Biochemist: The target is a bacterial DUF2283 domain-containing protein, and the binder is a nanobody. Here are the two sequences, each numbered sequentially along its chain rather than by an antibody scheme.
Target: MNEITLTIHADEGHGWLYITNEQMVEYGLSKDDFSKFSYYDDEGVYAEEDVDASKVIDAVTNKGISIAFEEIAVEGLSPIRELKRTGS
Starting binder: EVQLQESGGGLVQAGGSLRLSCAASGSLSNVFLAGWYRQAPGKQREVVAVILAGGGASYVDSVKGRFTISRDNAKNTVYLQMNSLKPEDTAVYYCNVVDRRPGAPSEWGKGTLVTVSS

Modelled complex:
């Protein structure tokens, strides 16, 4: 397949692009590529919209893969903000 | 809700240039990502270029170095400057945005047709 779907998670103040651990391996990324502004859980990284999301998009498109974007947005503050940060 | 309208398409010879515009009905200040996509006859719609809220832009390899996505917040408009056009760039071009606020996603519009003749 020449297309993948990536999920944008947003709250009223910020957004993050999610990439799974398996996708990171496939597209040549690791948690070390992400700044202190991103978060992670056991399954992947929430790449921060201003600094890190472009790294995910570049990695996928550089492999010739198209991206469809889906969105999950919440009112108020996202639980993502309580997760551990990357890049420390 | 942000309403979007594409314009600027047309017929151009290979090697030529066009500038596409995506006019928004409201502010782009809450937009996480704006993108240009294209659908050639018989193909699925594919991403061409995206620009993030912080200004970072990403491109598919086939257009890198030839196309530039930009945004003008004062005019609530997203642009795609297309240079060195090839017949393979022929498609209907669409813009779309992902807004941080909860709500229904923007529906795809009619797009703007770009035809590159050899």
């Amino acid at each position: 397949m020449n297309e993948i779907t990536l999920t944008i998670h947003a709250d009223e103040g910020h957004g993050w692009l999610y990439i799974t651990n398996e996708q990171m391996v496939e597209y040549g990324l690791s948690k070390d590529d992400f700044s202190k502004f991103s978060y992670y859980d056991d399954e992947g990284v929430y790449a921060e919209e201003d600094v890190d999301a472009s790294k995910v998009i570049d990695a996928v498109t550089n492999k010739g893969i198209s991206i469809a974007f889906e969105e999950i947005a919440v009112e108020g503050l996202s639980p993502i903000r309580e997760l551990k940060r990357t890049g420390s | 809700e942000v309403q979007l309208q594409e314009s600027g398409g047309g017929l151009v010879q290979a090697g030529g240039s066009l500038r596409l515009s995506c006019a928004a009905s409201g502010s782009l200040s809450n937009v996480f990502l704006a993108g240009w996509y294209r659908q050639a006859p018989g193909k699925q719609r594919e991403v061409v270029a995206v620009i993030l809220a912080g200004g970072g832009a990403s491109y598919v390899d086939s257009v890198k170095g030839r196309f530039t996505i930009s945004r003008d917040n004062a005019k609530n408009t997203v642009y795609l400057q297309m240079n060195s056009l090839k017949p393979e760039d022929t498609a209907v071009y669409y813009c779309n945005v992902v807004d941080r606020r909860p709500g229904a996603p923007s529906e795809w519009g009619k797009g703007t047709l770009v035809t590159v003749s050899s």
What does the site look like?

Structural biologist: The target offers a mixed surface. Strands supply Ile8, Ala10, His14, Gly15, Trp16, Ser66, Phe69, Glu71, Ala73 and Val74. A helix adds Ala53, Ser54, Ile57 and Asp58, and loops add Glu49, Asp50 and Glu75. The binder covers this with all three CDRs and framework residue Val47. Both the structures and the binding changes are computed by a model that scores predicted interfaces; nothing here is measured.

Biochemist: Start in CDR2. Does Y59W confer improved recognition of the target?

Structural biologist: No, recognition is predicted to worsen, so the starting design remains the reference. The binder's Tyr59 only grazes target Thr61. Trp59 gains a backbone hydrogen bond to Thr61, yet the mutant still ranks lower. The contacts don't explain why.

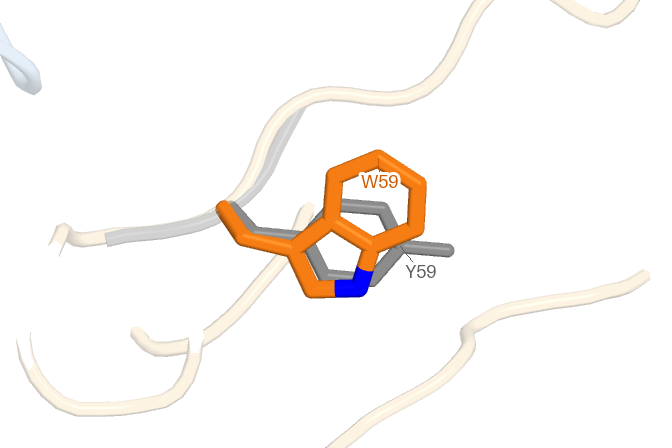
Close-up of Y59W, with the old side chain in grey, the new one in orange and the target in blue; no target residue is close enough to be drawn. These views use one predicted model apiece and draw its polar contacts as dashes; the text goes by what most predictions agree on, which may be fewer bonds.

Biochemist: In CDR3, is the R100Q mutant predicted to be the better binder here?

Structural biologist: No, it is predicted to be far worse, and the reference stands. Arg100 packs against the target's Ala10, His14 and Glu49, and forms a salt bridge with Glu49. Gln100 is polar but uncharged, so it cannot keep that salt bridge, which probably matters here. The mutant's pose is too uncertain to read new contacts from.

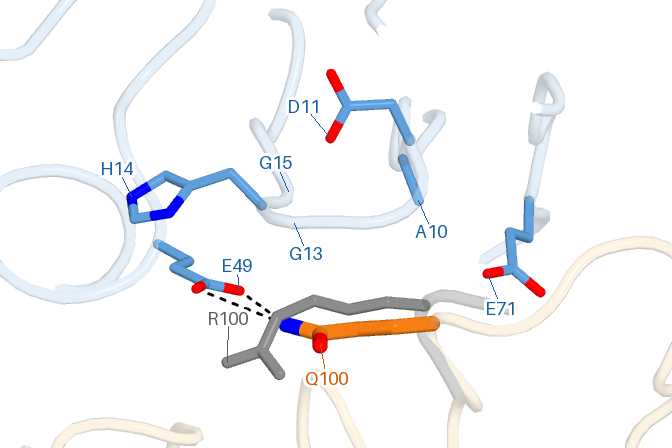
Close-up of R100Q, with target residues Ala10, His14 and Glu49 among those drawn.

Biochemist: Back to CDR2. Could S58G give the binder a tighter hold on the target?

Structural biologist: No, a much looser hold is predicted, and the mutation is dropped. Ser58 packs on the target's Ile57 and hydrogen-bonds to Asp58. Glycine has no side chain to do either job, a likely reason for the drop. The model finds no reliable placement for this mutant.

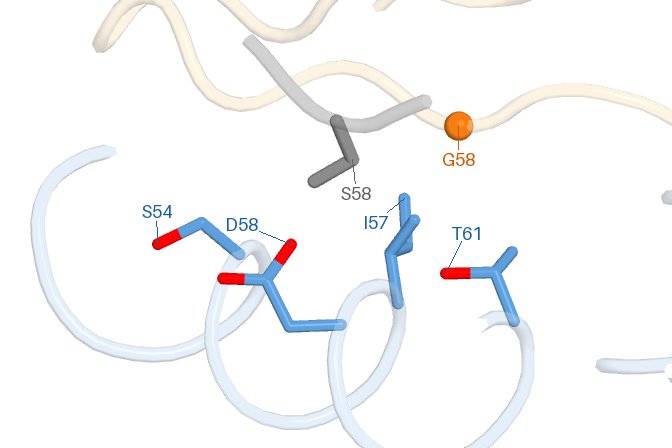
Close-up of S58G, with target residues Ser54, Ile57, Asp58 and Thr61.

Biochemist: In CDR1, is the F32Y mutant a poorer binder of the target than the reference?

Structural biologist: Yes, a much poorer one by prediction, so Phe32 stays. It packs on the target's Ile8, Gly15, Trp16 and Glu49. Tyrosine keeps the aromatic ring but adds a polar hydroxyl, which may suit this largely nonpolar patch badly. That is only an inference, because the mutant's interface is not predicted with confidence.

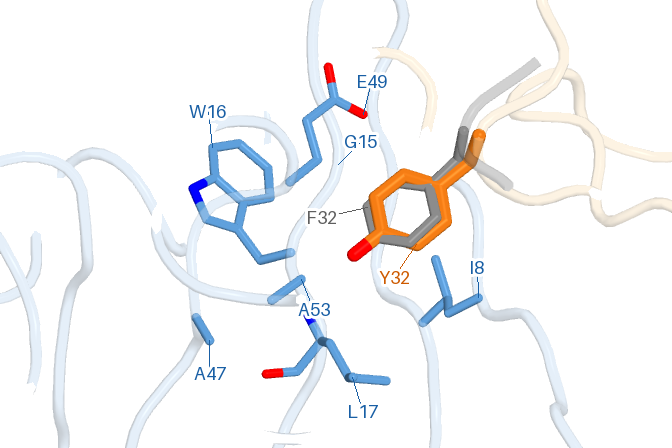
Close-up of F32Y, with target residues Ile8, Gly15, Trp16 and Glu49 among those drawn.

Biochemist: Rate P105G, in CDR3, as positive, negative, or null for affinity.

Structural biologist: Positive, most likely: the mutant is predicted to be better and becomes the new reference. Neither Pro105 nor Gly105 makes a steady contact with the target, so the contacts give no reason for the gain.

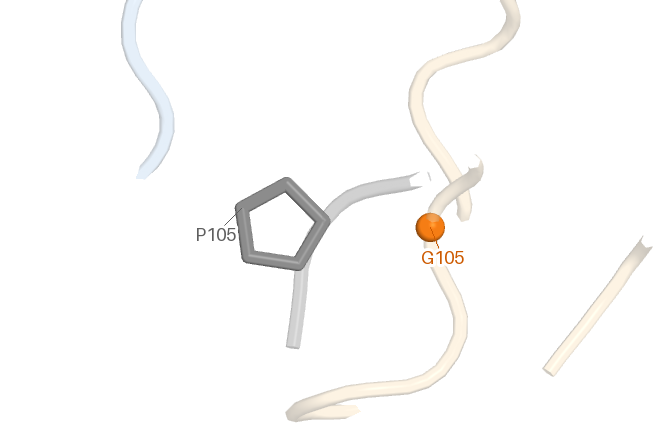
Close-up of P105G, with the old binder laid onto the new pose; no target residue is close enough to be drawn.

Biochemist: With Gly105 in place, does L33F in CDR1 favour binding or disfavour it?

Structural biologist: It disfavours it, strongly, according to the model; the P105G reference is kept. Leu33 packs on the target's Phe69. Phenylalanine is also hydrophobic, so lost greasiness is not the problem. The site may instead be sensitive to side-chain shape. No trustworthy pose emerges to test that.

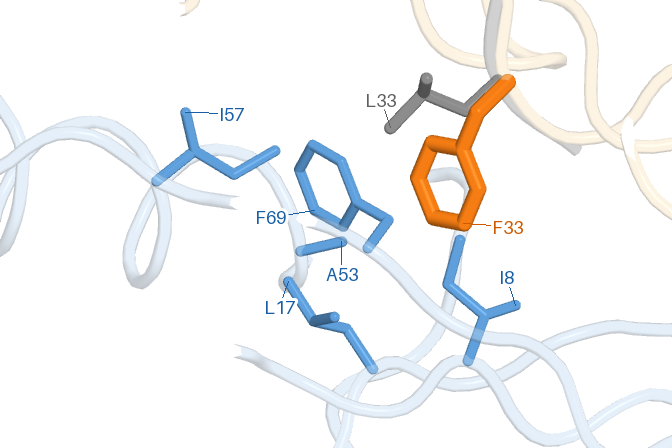
Close-up of L33F, with target residues Ile8, Ala53, Ile57 and Phe69 among those drawn.

Biochemist: Does D99R, in CDR3, confer improved recognition of the target?

Structural biologist: No, recognition is predicted to worsen greatly, and Asp99 is retained. The mutation swaps a negative charge for a positive one near the target's Glu71, which might sound helpful. But both Asp99 and Arg99 touch Glu71 only loosely, and the contacts leave the large loss unexplained.

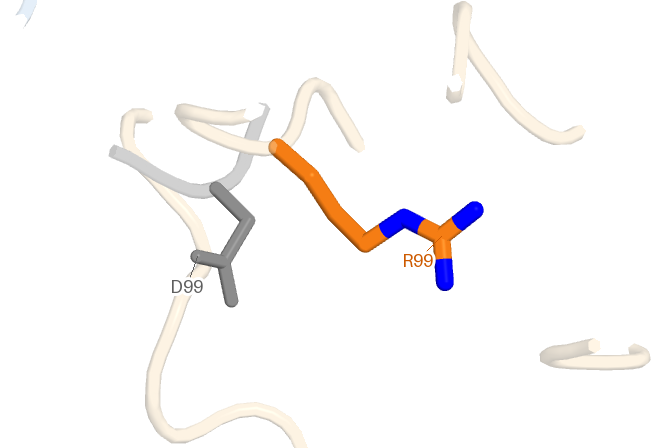
Close-up of D99R; no target residue is close enough to be drawn.

Biochemist: Is the L52N mutant, in CDR2, predicted to be the better binder here?

Structural biologist: No, it is predicted to be worse, so the reference does not change. Leu52 packs on the target's Ala53, Ser54 and Ile57. Asn52 gives that up for a hydrogen bond to the backbone of Glu49. Elsewhere, Gly54 loses its backbone hydrogen bond to Asp50, while Val47 gains packing on Thr61 and Gln44 on Met1. Trading a hydrophobic side chain for a polar one probably costs more than the new bond returns.

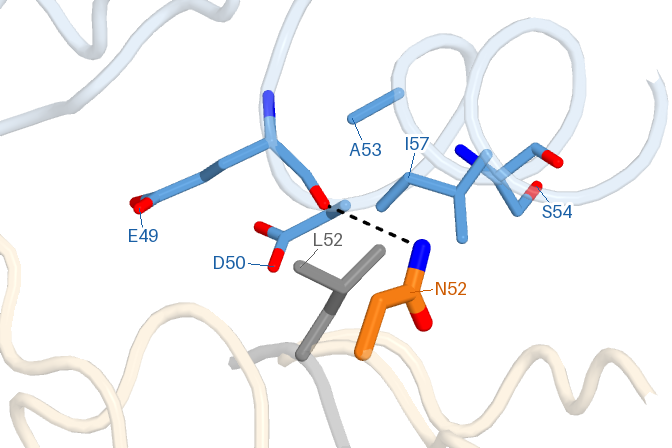
Close-up of L52N, with target residues Glu49, Asp50, Ala53, Ser54 and Ile57.

Biochemist: Could S106N, in CDR3, give the binder a tighter hold on the target?

Structural biologist: Yes, a tighter hold is predicted, and P105G/S106N is now the reference. Ser106 has no steady target contact, whereas Asn106 hydrogen-bonds to the backbone of the target's Phe69. Asparagine's longer polar side chain plausibly makes that reach possible. Alongside this, Tyr37 gains a hydrogen bond to the backbone of Ile67 and Leu33 now packs on Ile8 too, though Val50 lets go of Ile57.

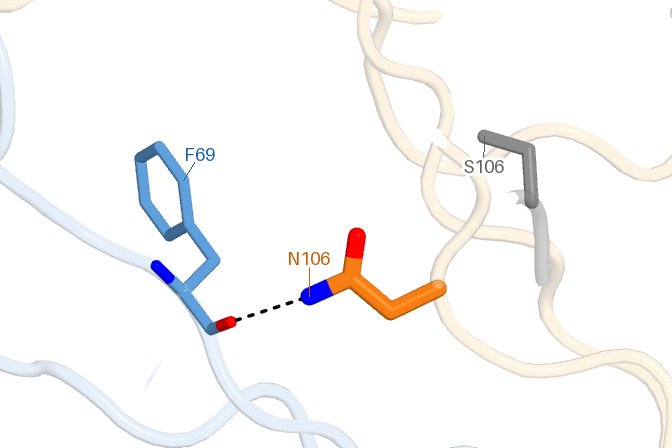
Close-up of S106N, with the old binder laid onto the new pose and target residue Phe69 drawn.

Biochemist: Also in CDR3, is the P102S mutant a poorer binder of the target than the reference?

Structural biologist: Yes, a far poorer one by prediction, and Pro102 is kept. It packs on the target's Ala73, Val74 and Glu75. Serine is smaller and more polar, so it probably covers this patch less well. Its own contacts can't be read, since the predicted pose is unreliable.

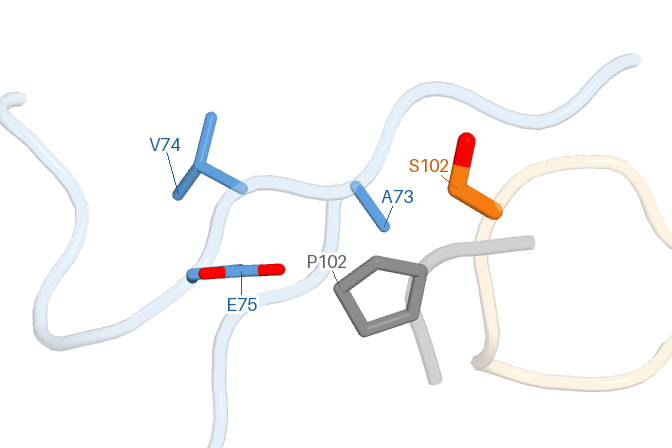
Close-up of P102S, with target residues Ala73, Val74 and Glu75.

Biochemist: Rate L33I as positive, negative, or null for affinity.

Structural biologist: Negative, most likely, and by a wide margin in the model; Leu33 remains. Ile33 still packs on the target's Ile8 and Phe69, as Leu33 does. Nearby, Val50 regains Ile57 while Leu52 loses it. Leucine and isoleucine match in size and greasiness, so side-chain shape is again the likelier issue, though the contacts don't prove it.

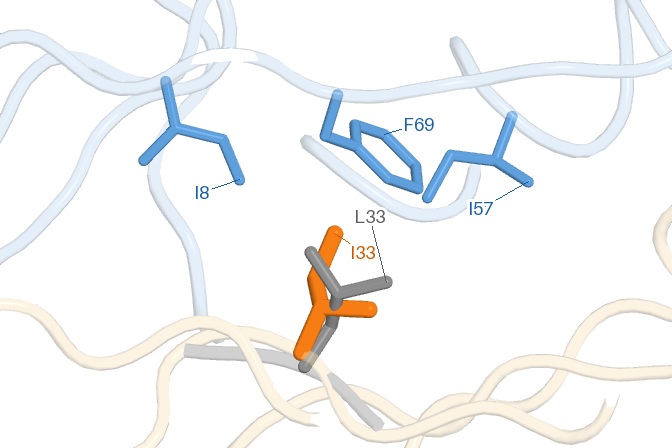
Close-up of L33I, with target residues Ile8, Ile57 and Phe69.

Biochemist: Take F32Y again, now on P105G/S106N. Does it favour binding or disfavour it?

Structural biologist: It disfavours it, again strongly, in the model's view, so the reference holds. This time the pose is readable. Phe32 packs on the target's Ile8, Gly15, Trp16, Leu17 and Glu49, but Tyr32 keeps only Ile8 and Glu49. Leu52 also loses Ile57, and Arg100 no longer packs on Glu49. This fits the idea that the added hydroxyl is unwelcome in a mostly nonpolar patch.

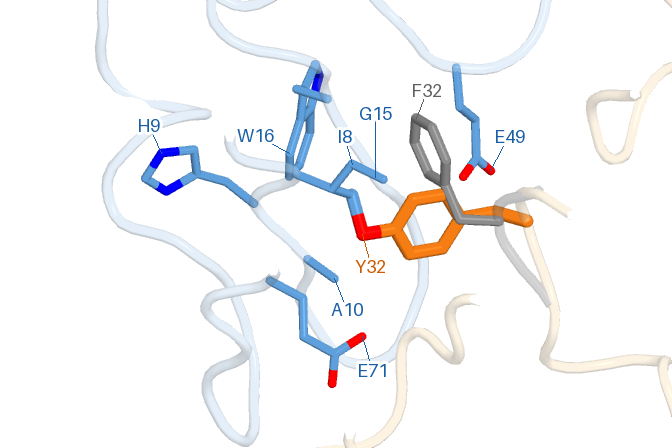
Close-up of F32Y on the newer reference, with target residues Ile8, Gly15, Trp16 and Glu49 among those drawn.

Biochemist: Does G105Y confer improved recognition of the target?

Structural biologist: No, recognition is predicted to be far worse, and Gly105 stays. Gly105 only brushes the target's Glu71, and Tyr105 has no steady contact at all. The losses lie elsewhere: Tyr37's hydrogen bond to the backbone of Ile67, Arg100's packing on Glu49 and Pro102's on Val74. Val50 does regain Ile57. Tyrosine's bulk may disturb its surroundings.

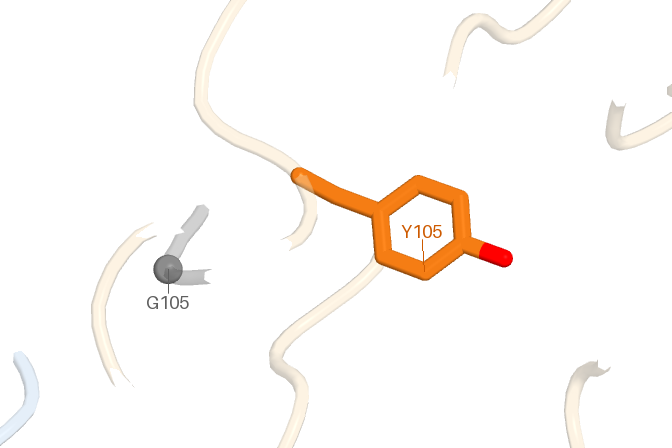
Close-up of G105Y, with the old binder laid onto the new pose; no target residue is close enough to be drawn.

Biochemist: Is the R101K mutant, also in CDR3, predicted to be the better binder here?

Structural biologist: No, it is predicted to be worse, so Arg101 is kept. Both Arg101 and Lys101 carry a positive charge and sit loosely near the target's Glu71 and Ala73. The one listed loss is Leu33's packing on Ile8, and why this mutation would cause it is unclear.

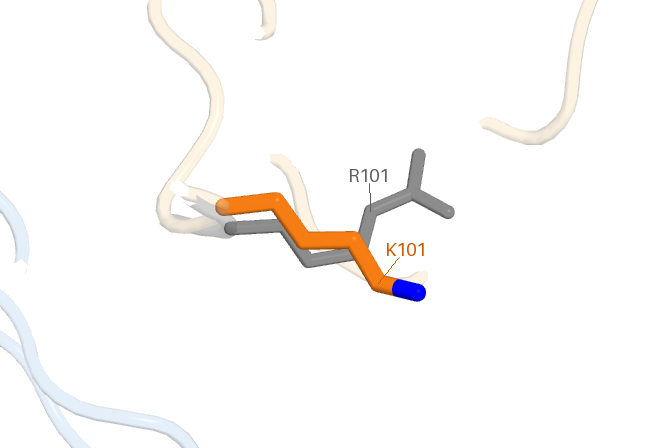
Close-up of R101K; no target residue is close enough to be drawn.

Biochemist: Could L33P give the binder a tighter hold on the target?

Structural biologist: No, a much looser hold is predicted, and the reference is unchanged. Leu33 packs on the target's Ile8 and Phe69. Proline is nonpolar too, but its shape is very different, which may be what hurts. The model reaches no dependable pose for the mutant.

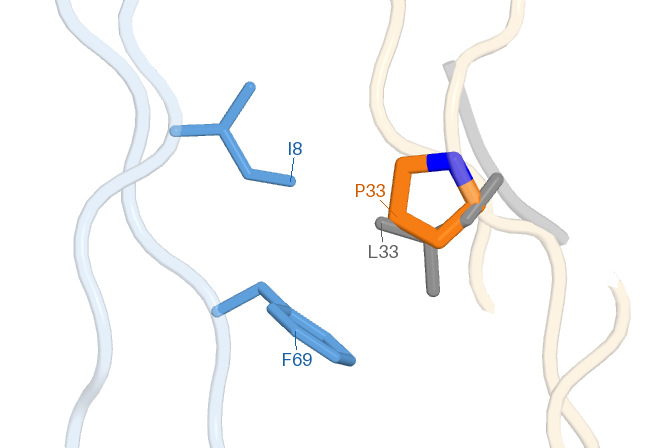
Close-up of L33P, with target residues Ile8 and Phe69.

Biochemist: Is the G56K mutant, in CDR2, a poorer binder of the target than the reference?

Structural biologist: No, it is predicted to be a better binder, and it is carried forward. Gly56 makes no steady contact. Lys56 hydrogen-bonds to the backbone of the target's Val51 and packs on Ser54. A long side chain where there was none likely accounts for the gain.

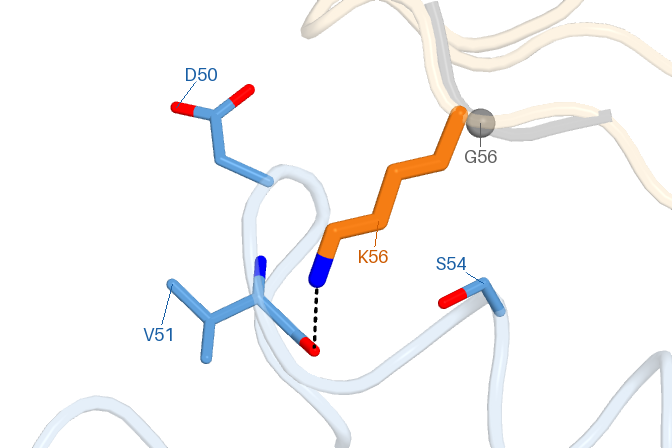
Close-up of G56K, with target residues Asp50, Val51 and Ser54.

Biochemist: Which design ends up best overall?

Structural biologist: The G56K/P105G/S106N mutant, predicted to be far better than the starting design.
Final binder: EVQLQESGGGLVQAGGSLRLSCAASGSLSNVFLAGWYRQAPGKQREVVAVILAGGKASYVDSVKGRFTISRDNAKNTVYLQMNSLKPEDTAVYYCNVVDRRPGAGNEWGKGTLVTVSS

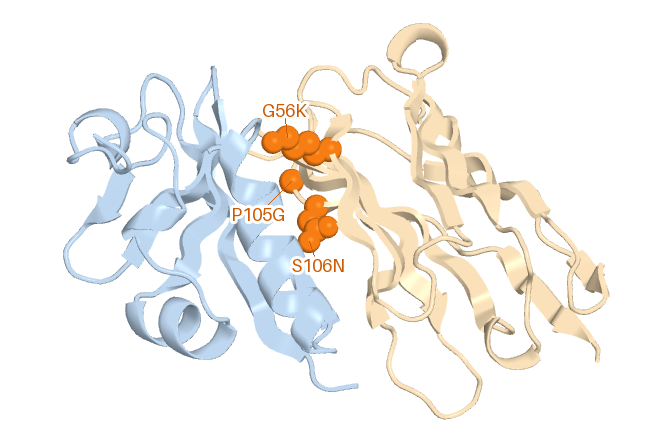
The whole final complex, with the target in pale blue, the binder in pale orange and the side chains that differ from the start as orange spheres.

Biochemist: So what does this target want from a binder?

Structural biologist: The predictions favour a hydrophobic core with polar contacts around it. In CDR1, they favour Phe32 against Ile8 and Trp16, without a hydroxyl, and Leu33 against Ile8 and Phe69, where phenylalanine, isoleucine and proline all fare far worse. In CDR2, they favour a greasy Leu52 on the helix, Ser58 beside Asp58, and a long side chain such as Lys56 that reaches the backbone of Val51.

In CDR3, they favour a positive charge at position 100 facing Glu49, a proline at 102 over Ala73 and Val74, and Asn106 for the backbone of Phe69. Position 105 does best with glycine: proline ranks lower and tyrosine far lower. What to avoid is polar groups in the greasy patches, loss of the charge at 100 and bulk at 105. Tyr59, Asp99 and Arg101 are also best left alone, although their contacts don't show why.